Scientist: The site on this DUF982 domain-containing protein from Rhizobium sets a helical face, with both greasy and charged side chains, beside a loop carrying acidic residues. How does a nanobody cover the nonpolar parts while still satisfying the polar groups it buries?

The target sequence is: MKWHRSGEFSPLMLVVNGPEKYKLVATLWEAANMLTACWPIDDGEEYLTAIRACRDALHGDVSAEDAREALIRAADEAGIPVITVVH

The starting nanobody is: QVQLQESGGGLVQPGGSLRLSCAASGFAFSKTNMRWYRQAPGEEREFVAFIPKDGGFENYADSVKGRFTISRDNGKNTLYLQMNSLKPEDTAVYFCVARGGRGGRSWGQGTQVTVSS

A model of the two together, with the target as the first chain:
């Protein structure tokens, strides 16, 4: 299976507002929107790394998968459960 | 203590422009990511725009993309929102928001924007 160059990455499911609310994130823009709009803790080091990784990936300087990994770490830092979506 | 004071709201006709300002004090503004939110009567607060402390990665709600521009002047501890091509749907109280870590969000008092023919 080929992962997409146009800002798509292996999907993640973030658990927001309790276990019945899930947000599927599979693109750089969805990741950026999650981080910028309503992230619970935005002064941590992993949060800042994820913001920069999304910016850099949107500019083509790093891969979308690098930004995905940074988002996972930022979610961990913020206490947001992440479910990895299997192929 | 964190203080945020919005200004620049008012009554404007559709298609008009307004520029909102948010004067900040009581925290390290230049080290703080900043956001604008808005709240229309009877609705929940809605994200409008984001600007990081380092600049260079602004993001916007889909409903305002291309019409609104967030900016900051760290030398004046001031956050701005330039609003162009205003629509009746933009009518709301607009808030600037500083997010701290474990201390939670800090909100201003808001400034009313009314877009009406």
């Amino acid at each position: 299976m080929k992962w997409h160059r146009s800002g798509e990455f292996s999907p993640l499911m973030l658990v927001v507002n309790g276990p019945e609310k899930y947000k599927l994130v599979a693109t750089l823009w969805e990741a950026a929107n999650m981080l910028t709009a309503c992230w619970p803790i935005d002064d941590g080091e992993e949060y800042l790394t994820a913001i920069r990784a999304c910016r850099d990936a949107l500019h083509g300087d790093v891969s979308a998968e690098d930004a995905r990994e940074a988002l996972i770490r930022a979610a961990d830092e913020a206490g947001i459960p992440v479910i990895t979506v299997v192929h | 203590q964190v203080q945020l004071q919005e200004s620049g709201g008012g009554l404007v006709q559709p298609g008009g422009s307004l520029r909102l300002s948010c004067a900040a004090s009581g925290f390290a503004f230049s080290k703080t990511n900043m956001r604008w939110y808005r709240q229309a009567p009877g609705e929940e607060r809605e994200f409008v725009a984001f600007i990081p402390k380092d600049g260079g990665f602004e993001n916007y709600a889909d409903s305002v993309k291309g019409r609104f521009t967030i900016s900051r002047d760290n030398g004046k501890n001031t956050l701005y929102l330039q609003m162009n091509s205003l629509k009746p749907e933009d009518t709301a109280v607009y808030f600037c928001v500083a997010r701290g870590g474990r201390g939670g969000r800090s909100w201003g008092q808001g400034t009313q924007v009314t877009v009406s023919s």

Colleague: Every structure and outcome here is predicted by computation, and none is measured. Residues are numbered sequentially along each chain, without an antibody numbering scheme. At the start, the binder's CDR2 lies against the target's helices, while CDR1 and CDR3 reach the loop around target Asp42.

Scientist: What does the first trial, F50N in CDR2, do?

Colleague: Computed binding goes down sharply. Binder Phe50 rests on target Thr36 and Ile51, and with asparagine there the complex has no reliable pose. A small polar amide is probably a poor cover for that largely nonpolar patch.

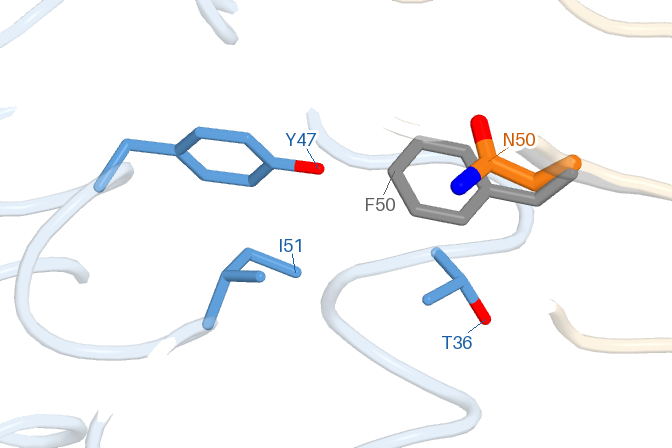
F50N laid onto the earlier pose near target Thr36, Tyr47 and Ile51, with the old side chain gray, the new one orange and target residues blue. Only one of the repeated predictions is pictured each time, with dashes for its possible hydrogen bonds; the description keeps to bonds found in a majority of the models.

Scientist: How about G55D and F57Y in CDR2, with R99S in CDR3?

Colleague: The calculation strongly disfavors them. Binder Gly55 only grazes target Arg55, but binder Phe57 lies across target Ala32, Ile51, Arg55 and Leu58, and binder Arg99 hydrogen-bonds to the backbone of target Pro40. The variant gives no dependable pose, and the blame can't be divided among the mutations.

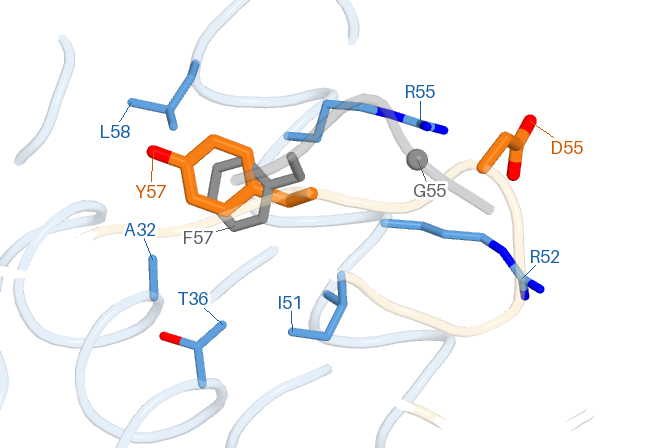
F57Y and G55D near target Ala32, Ile51, Arg52, Arg55 and Leu58.

Scientist: And G100F, in CDR3?

Colleague: The modelled interface deteriorates. Binder Gly100 hardly reaches target Asp43, and the phenylalanine variant can't be placed with confidence. So faint an original contact doesn't explain the loss.

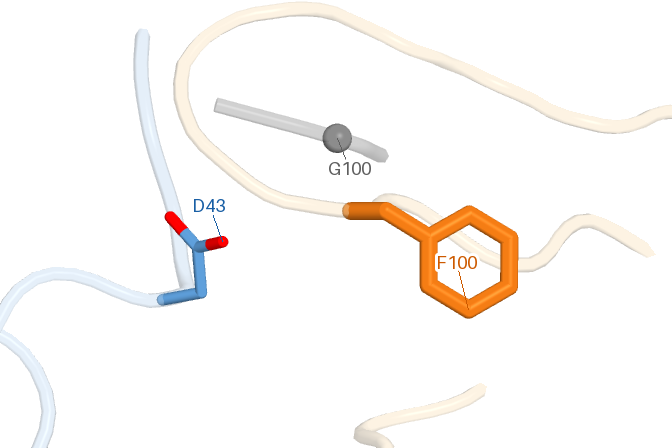
G100F beside target Asp43.

Scientist: What happens with F50G?

Colleague: Computed binding falls a long way, with no trustworthy pose. Glycine removes the ring that covers target Thr36 and Ile51. Taken with the asparagine result, this suggests that binder position 50 needs nonpolar bulk.

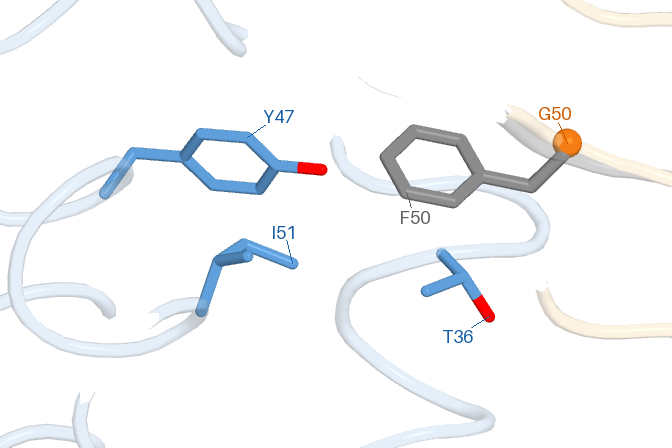
F50G laid onto the earlier pose near target Thr36, Tyr47 and Ile51.

Scientist: Suppose we combine G56W in CDR2 with G100K and R105I in CDR3.

Colleague: Computed binding is about unchanged, so the starting design stays. Binder Trp56 settles against target Ile51, Arg52 and Arg55, where glycine made little contact, while Lys100 and Ile105 find no lasting partner. Meanwhile binder Arg35 loses hydrogen bonds to target Tyr47 and the Leu35 backbone, and binder Lys53 leaves target Leu48. The gains and losses may cancel.

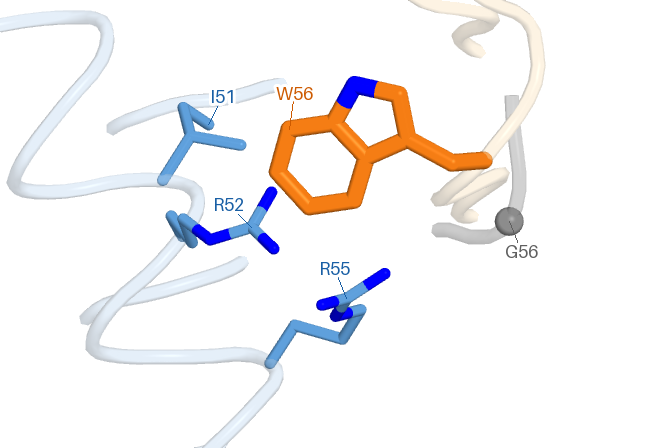
G56W with target Ile51, Arg52 and Arg55.

Scientist: What about R35W, in CDR1?

Colleague: It is heavily disfavored by the calculation. Binder Arg35 forms a salt bridge with target Asp42 and hydrogen-bonds to target Tyr47 and the backbone of Leu35 and Thr36. Tryptophan has neither the charge nor that spread of donors, which likely explains why no convincing pose emerges.

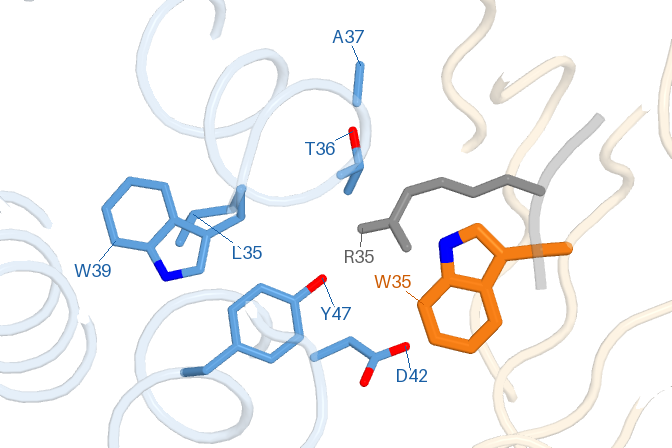
R35W among target Leu35, Thr36, Asp42 and Tyr47.

Scientist: Then N33L in CDR1, together with R99I and G101R in CDR3?

Colleague: The modelled interface deteriorates badly, and the pose becomes uncertain. All of the original residues hydrogen-bond to the target loop: binder Asn33 to the Asp42 backbone, binder Arg99 to the Pro40 backbone, and binder Gly101, through its own backbone, to Asp43. Disturbing them together may release the loop, though no single mutation is isolated.

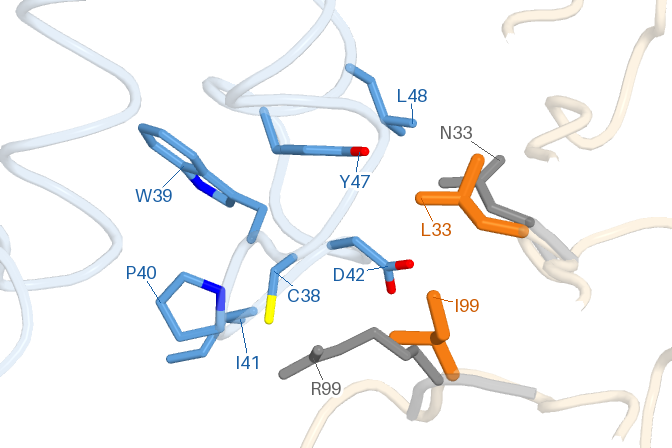
R99I and N33L laid onto the earlier pose near target Pro40, Asp42, Tyr47 and Leu48.

Scientist: How do R99H, R102Y and R105Y fare, all in CDR3?

Colleague: The calculation has no real preference, and they aren't kept. Binder His99 retains the bond to the target's Pro40 backbone and adds one to Asp42. Binder Tyr105 lies against target Cys38 and bonds to the Trp39 backbone, while binder Tyr102 has no stable contact. Elsewhere, binder Arg35 swaps the target's Leu35 backbone for that of Ala37, and binder Gly56 bonds to target Arg55. Extra hydrogen bonds needn't help, perhaps because they replace bonds to water.

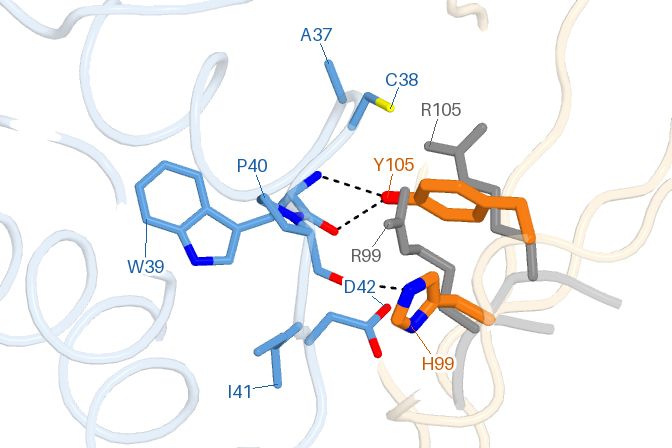
R99H and R105Y along target Cys38, Trp39, Pro40 and Asp42.

Scientist: And F57Q with R99V and R102F?

Colleague: Computed binding drops steeply, leaving no credible pose. Glutamine replaces the binder ring lying on target Ile51 and Leu58, and valine can't make Arg99's side-chain bond to the target loop. Binder Arg102 only brushes target Ile41. The first two mutations are the likelier culprits, but this trial can't separate them.

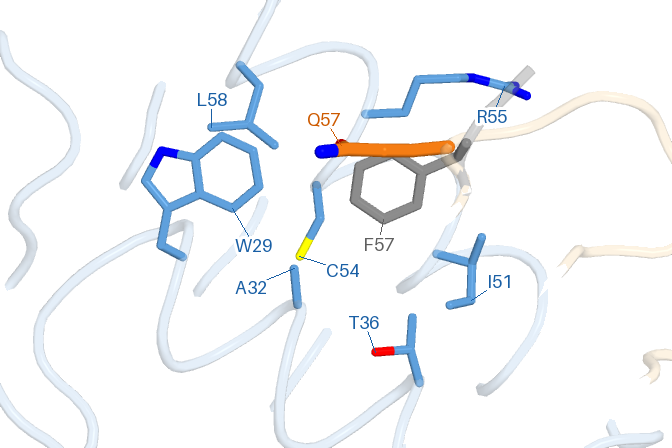
F57Q laid onto the earlier pose near target Ala32, Ile51, Arg55 and Leu58.

Scientist: What does R35F give?

Colleague: A large deterioration of the modelled interface, again without a reliable pose. Phenylalanine can neither pair with target Asp42 nor donate side-chain hydrogen bonds to target Tyr47 and the nearby backbone. With both aromatics faring poorly, I infer that this pocket wants arginine's charge and donors.

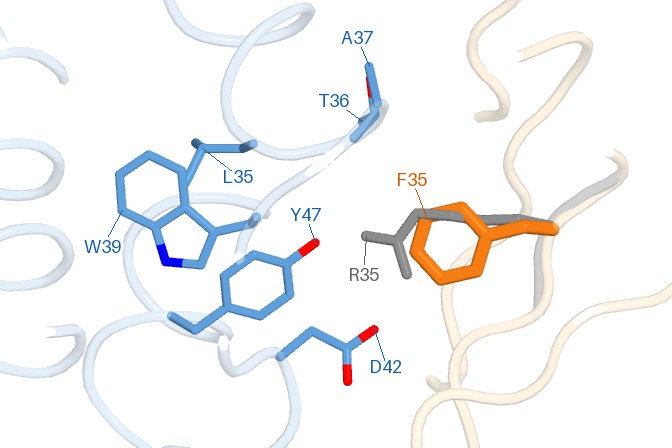
R35F laid onto the earlier pose among target Leu35, Thr36, Asp42 and Tyr47.

Scientist: What about N59F, in CDR2?

Colleague: Computed binding goes up, and this becomes the best design so far. Binder Asn59 hydrogen-bonds to target Asn33 and Thr36, whereas the phenylalanine spreads over target Ala32, Thr36, Ile51, Arg55 and Leu58. The pose shifts: binder Phe50 reaches target Leu48, binder Tyr37 moves its bond from the target's Ala37 backbone to Thr36, and binder Arg35 gives up its backbone bonds but packs on target Asp42. Burying the helical surface appears to outweigh the lost hydrogen bonds.

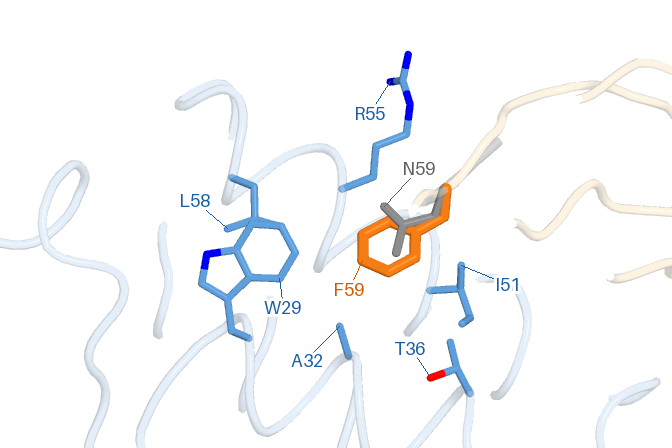
N59F, with the old binder laid onto the new pose, near target Ala32, Thr36, Ile51, Arg55 and Leu58.

Scientist: With Phe59 in place, what does G100R do?

Colleague: Computed binding stays roughly level, so it isn't adopted. Binder Gly100 now skims target Asp42, and arginine finds no steady partner, although binder Arg99 picks up a bond to the target's Pro40 backbone. Placing a positive charge near an acidic loop doesn't guarantee a salt bridge.

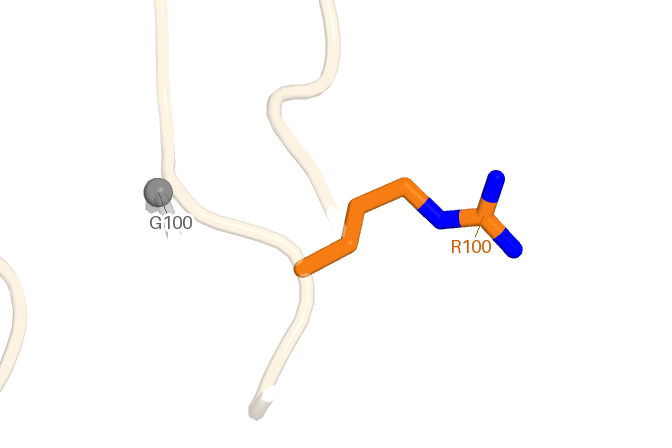
G100R, with the old binder laid onto the new pose and no target residue close enough to draw.

Scientist: And R105Y on its own?

Colleague: The modelled interface is about as good as before, and Arg105 stays. That binder arginine lightly touches the target from Thr36 into the loop, while tyrosine bonds to the Thr36 backbone. Binder Arg99 also gains bonds to the backbone of target Trp39 and Pro40. The contacts don't show why these additions bring no gain.

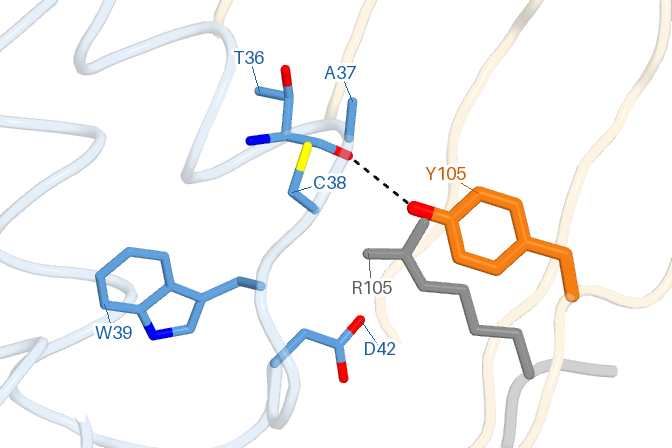
R105Y near target Thr36, Ala37, Cys38, Trp39 and Asp42.

Scientist: How does P52L in CDR2 turn out?

Colleague: The calculation strongly favors it, making it the best design so far. Binder Pro52 scarcely meets target Leu48, but leucine packs against target Ile51. The pose shifts again: binder Arg35 and Tyr37 recover their bonds to the backbone of target Thr36 and Ala37, respectively. Binder Asn33 takes over from Arg35 in packing on target Asp42, and binder Phe50 leaves target Leu48. Better nonpolar fit may be responsible, as may freeing the backbone from proline's ring.

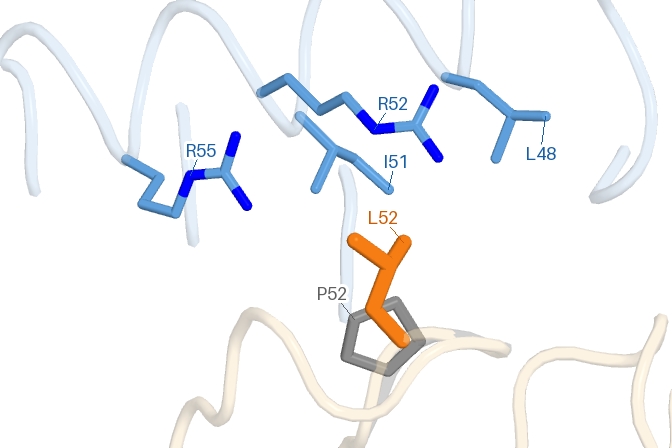
P52L, with the old binder laid onto the new pose, near target Leu48, Ile51, Arg52 and Arg55.

Scientist: Carrying Leu52 and Phe59 forward, what about N33R?

Colleague: Down goes computed binding, by a wide margin. The binder's arginine keeps asparagine's bond to the backbone of target Asp42, but packs on target Tyr47 instead of Asp42, and binder Arg99 loses its packing on target Pro40. The longer side chain may fit poorly here, even with an acid nearby.

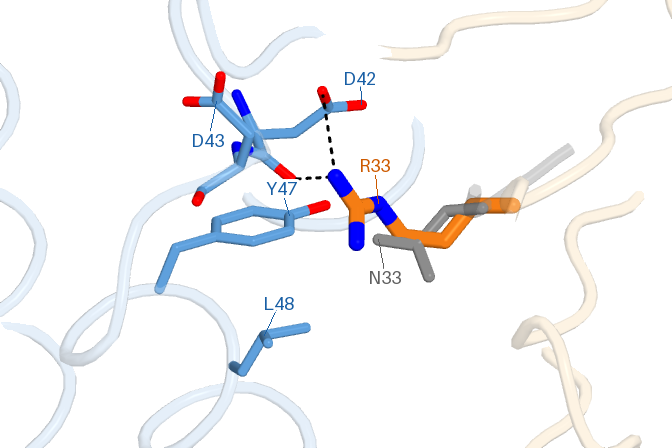
N33R near target Asp42, Asp43, Tyr47 and Leu48.

Scientist: What comes of K53H in CDR2, plus R99G and G103N in CDR3?

Colleague: The modelled interface improves, and all three enter the best design so far. Binder Lys53 puts a positive charge near target Arg52, whereas the mostly neutral histidine hydrogen-bonds to it. Binder Gly99 gives up arginine's hold on target Pro40, but the backbone of binder Gly100 now bonds to both the backbone and side chain of target Asp42. Binder position 103 has no steady contact either way. Relieved repulsion and a closer loop fit are both plausible causes, and neither is isolated.

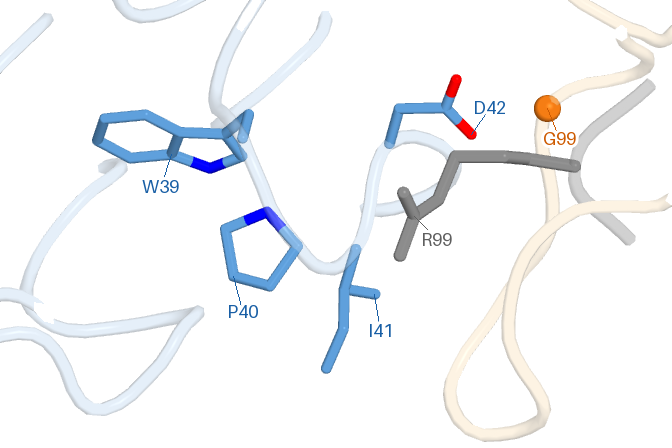
R99G beside target Trp39, Pro40, Ile41 and Asp42.

Scientist: From that design, what does F59V do?

Colleague: It is strongly disfavored by the calculation. In the present pose, binder Phe59 covers target Trp29, Ala32, Asn33 and Thr36. Valine reaches only Trp29 and Thr36, and although binder Phe57 now contacts target Ala32, that doesn't compensate. Being nonpolar seems insufficient without the ring's breadth.

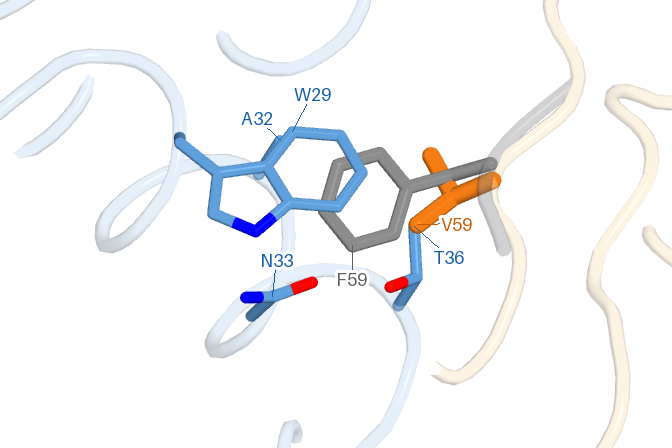
F59V against target Trp29, Ala32, Asn33 and Thr36.

Scientist: And F59S?

Colleague: Computed binding goes down markedly. Serine touches and hydrogen-bonds to target Thr36, which binder Phe57 now also contacts, but it misses the rest of the ring's footprint. As with the original asparagine, a hydrogen bond appears to be a poor substitute for broad packing here.

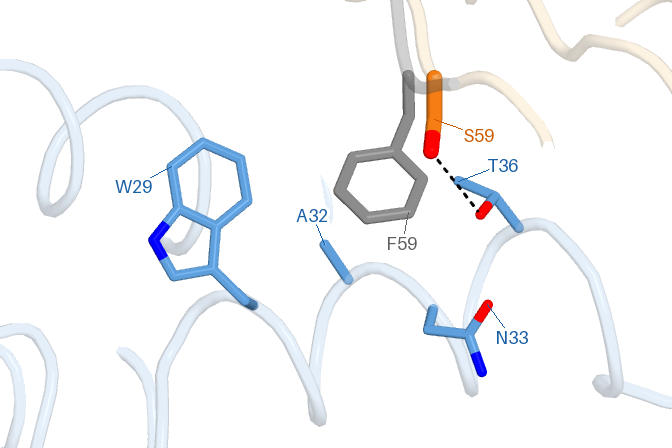
F59S near target Trp29, Ala32, Asn33 and Thr36.

Scientist: What about N33F with G99P and G100I?

Colleague: The modelled interface deteriorates greatly. Binder Phe33 packs on target Asp42, Tyr47 and Leu48, and binder Pro99 on Asp42. However, the hydrogen bonds from binder positions 33 and 100 to target Asp42 disappear, and binder Leu52 comes away from target Ile51. Covering a charged residue while removing its polar partners is probably costly, though the mutations' shares are unknown.

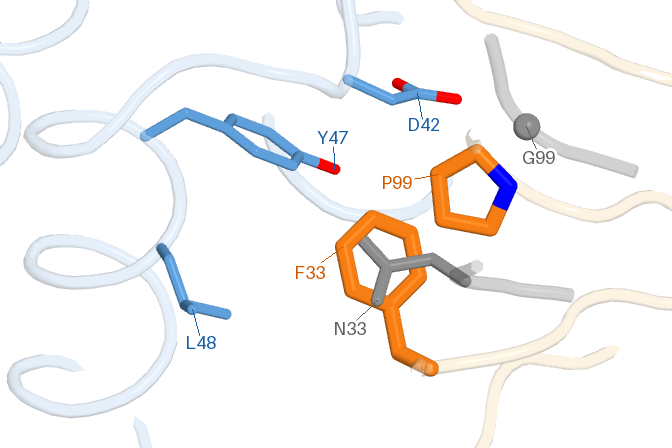
N33F and G99P near target Asp42, Tyr47 and Leu48.

Scientist: Which design comes out best overall?

Colleague: The one carrying P52L, K53H, N59F, R99G and G103N. Its computed binding is far above that of the start, and its interface is predicted with confidence.

Its sequence is: QVQLQESGGGLVQPGGSLRLSCAASGFAFSKTNMRWYRQAPGEEREFVAFILHDGGFEFYADSVKGRFTISRDNGKNTLYLQMNSLKPEDTAVYFCVAGGGRNGRSWGQGTQVTVSS

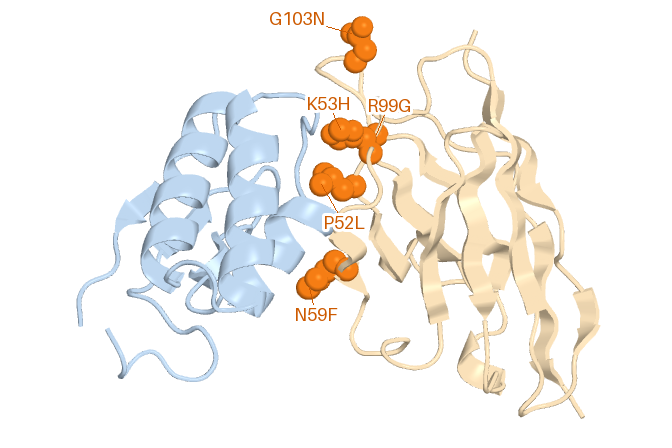
The whole final complex, with the target pale blue, the binder pale orange and the side chains that differ from the start as orange spheres.

Scientist: So what does this target want from a binder?

Colleague: On the helical face, the predictions favor substantial nonpolar side chains: binder Phe50 over target Thr36 and Ile51, Leu52 against Ile51, and Phe59 across Trp29, Ala32, Asn33 and Thr36. Binder Phe47 and Phe57 extend that cover, though neither is tested alone. Beside target Arg52, the favored design has the polar His53 and the acidic Asp54.

Around target Asp42, the predictions favor well-placed polar partners: binder Arg35 for the salt bridge and hydrogen bonds, a compact Asn33, and the backbone of Gly100. They argue against small side chains at binder positions 50 and 59, aromatics at 35, arginine at 33 and phenylalanine at 100. Extra charge or hydrogen bonds from CDR3 side chains bring no predicted gain by themselves.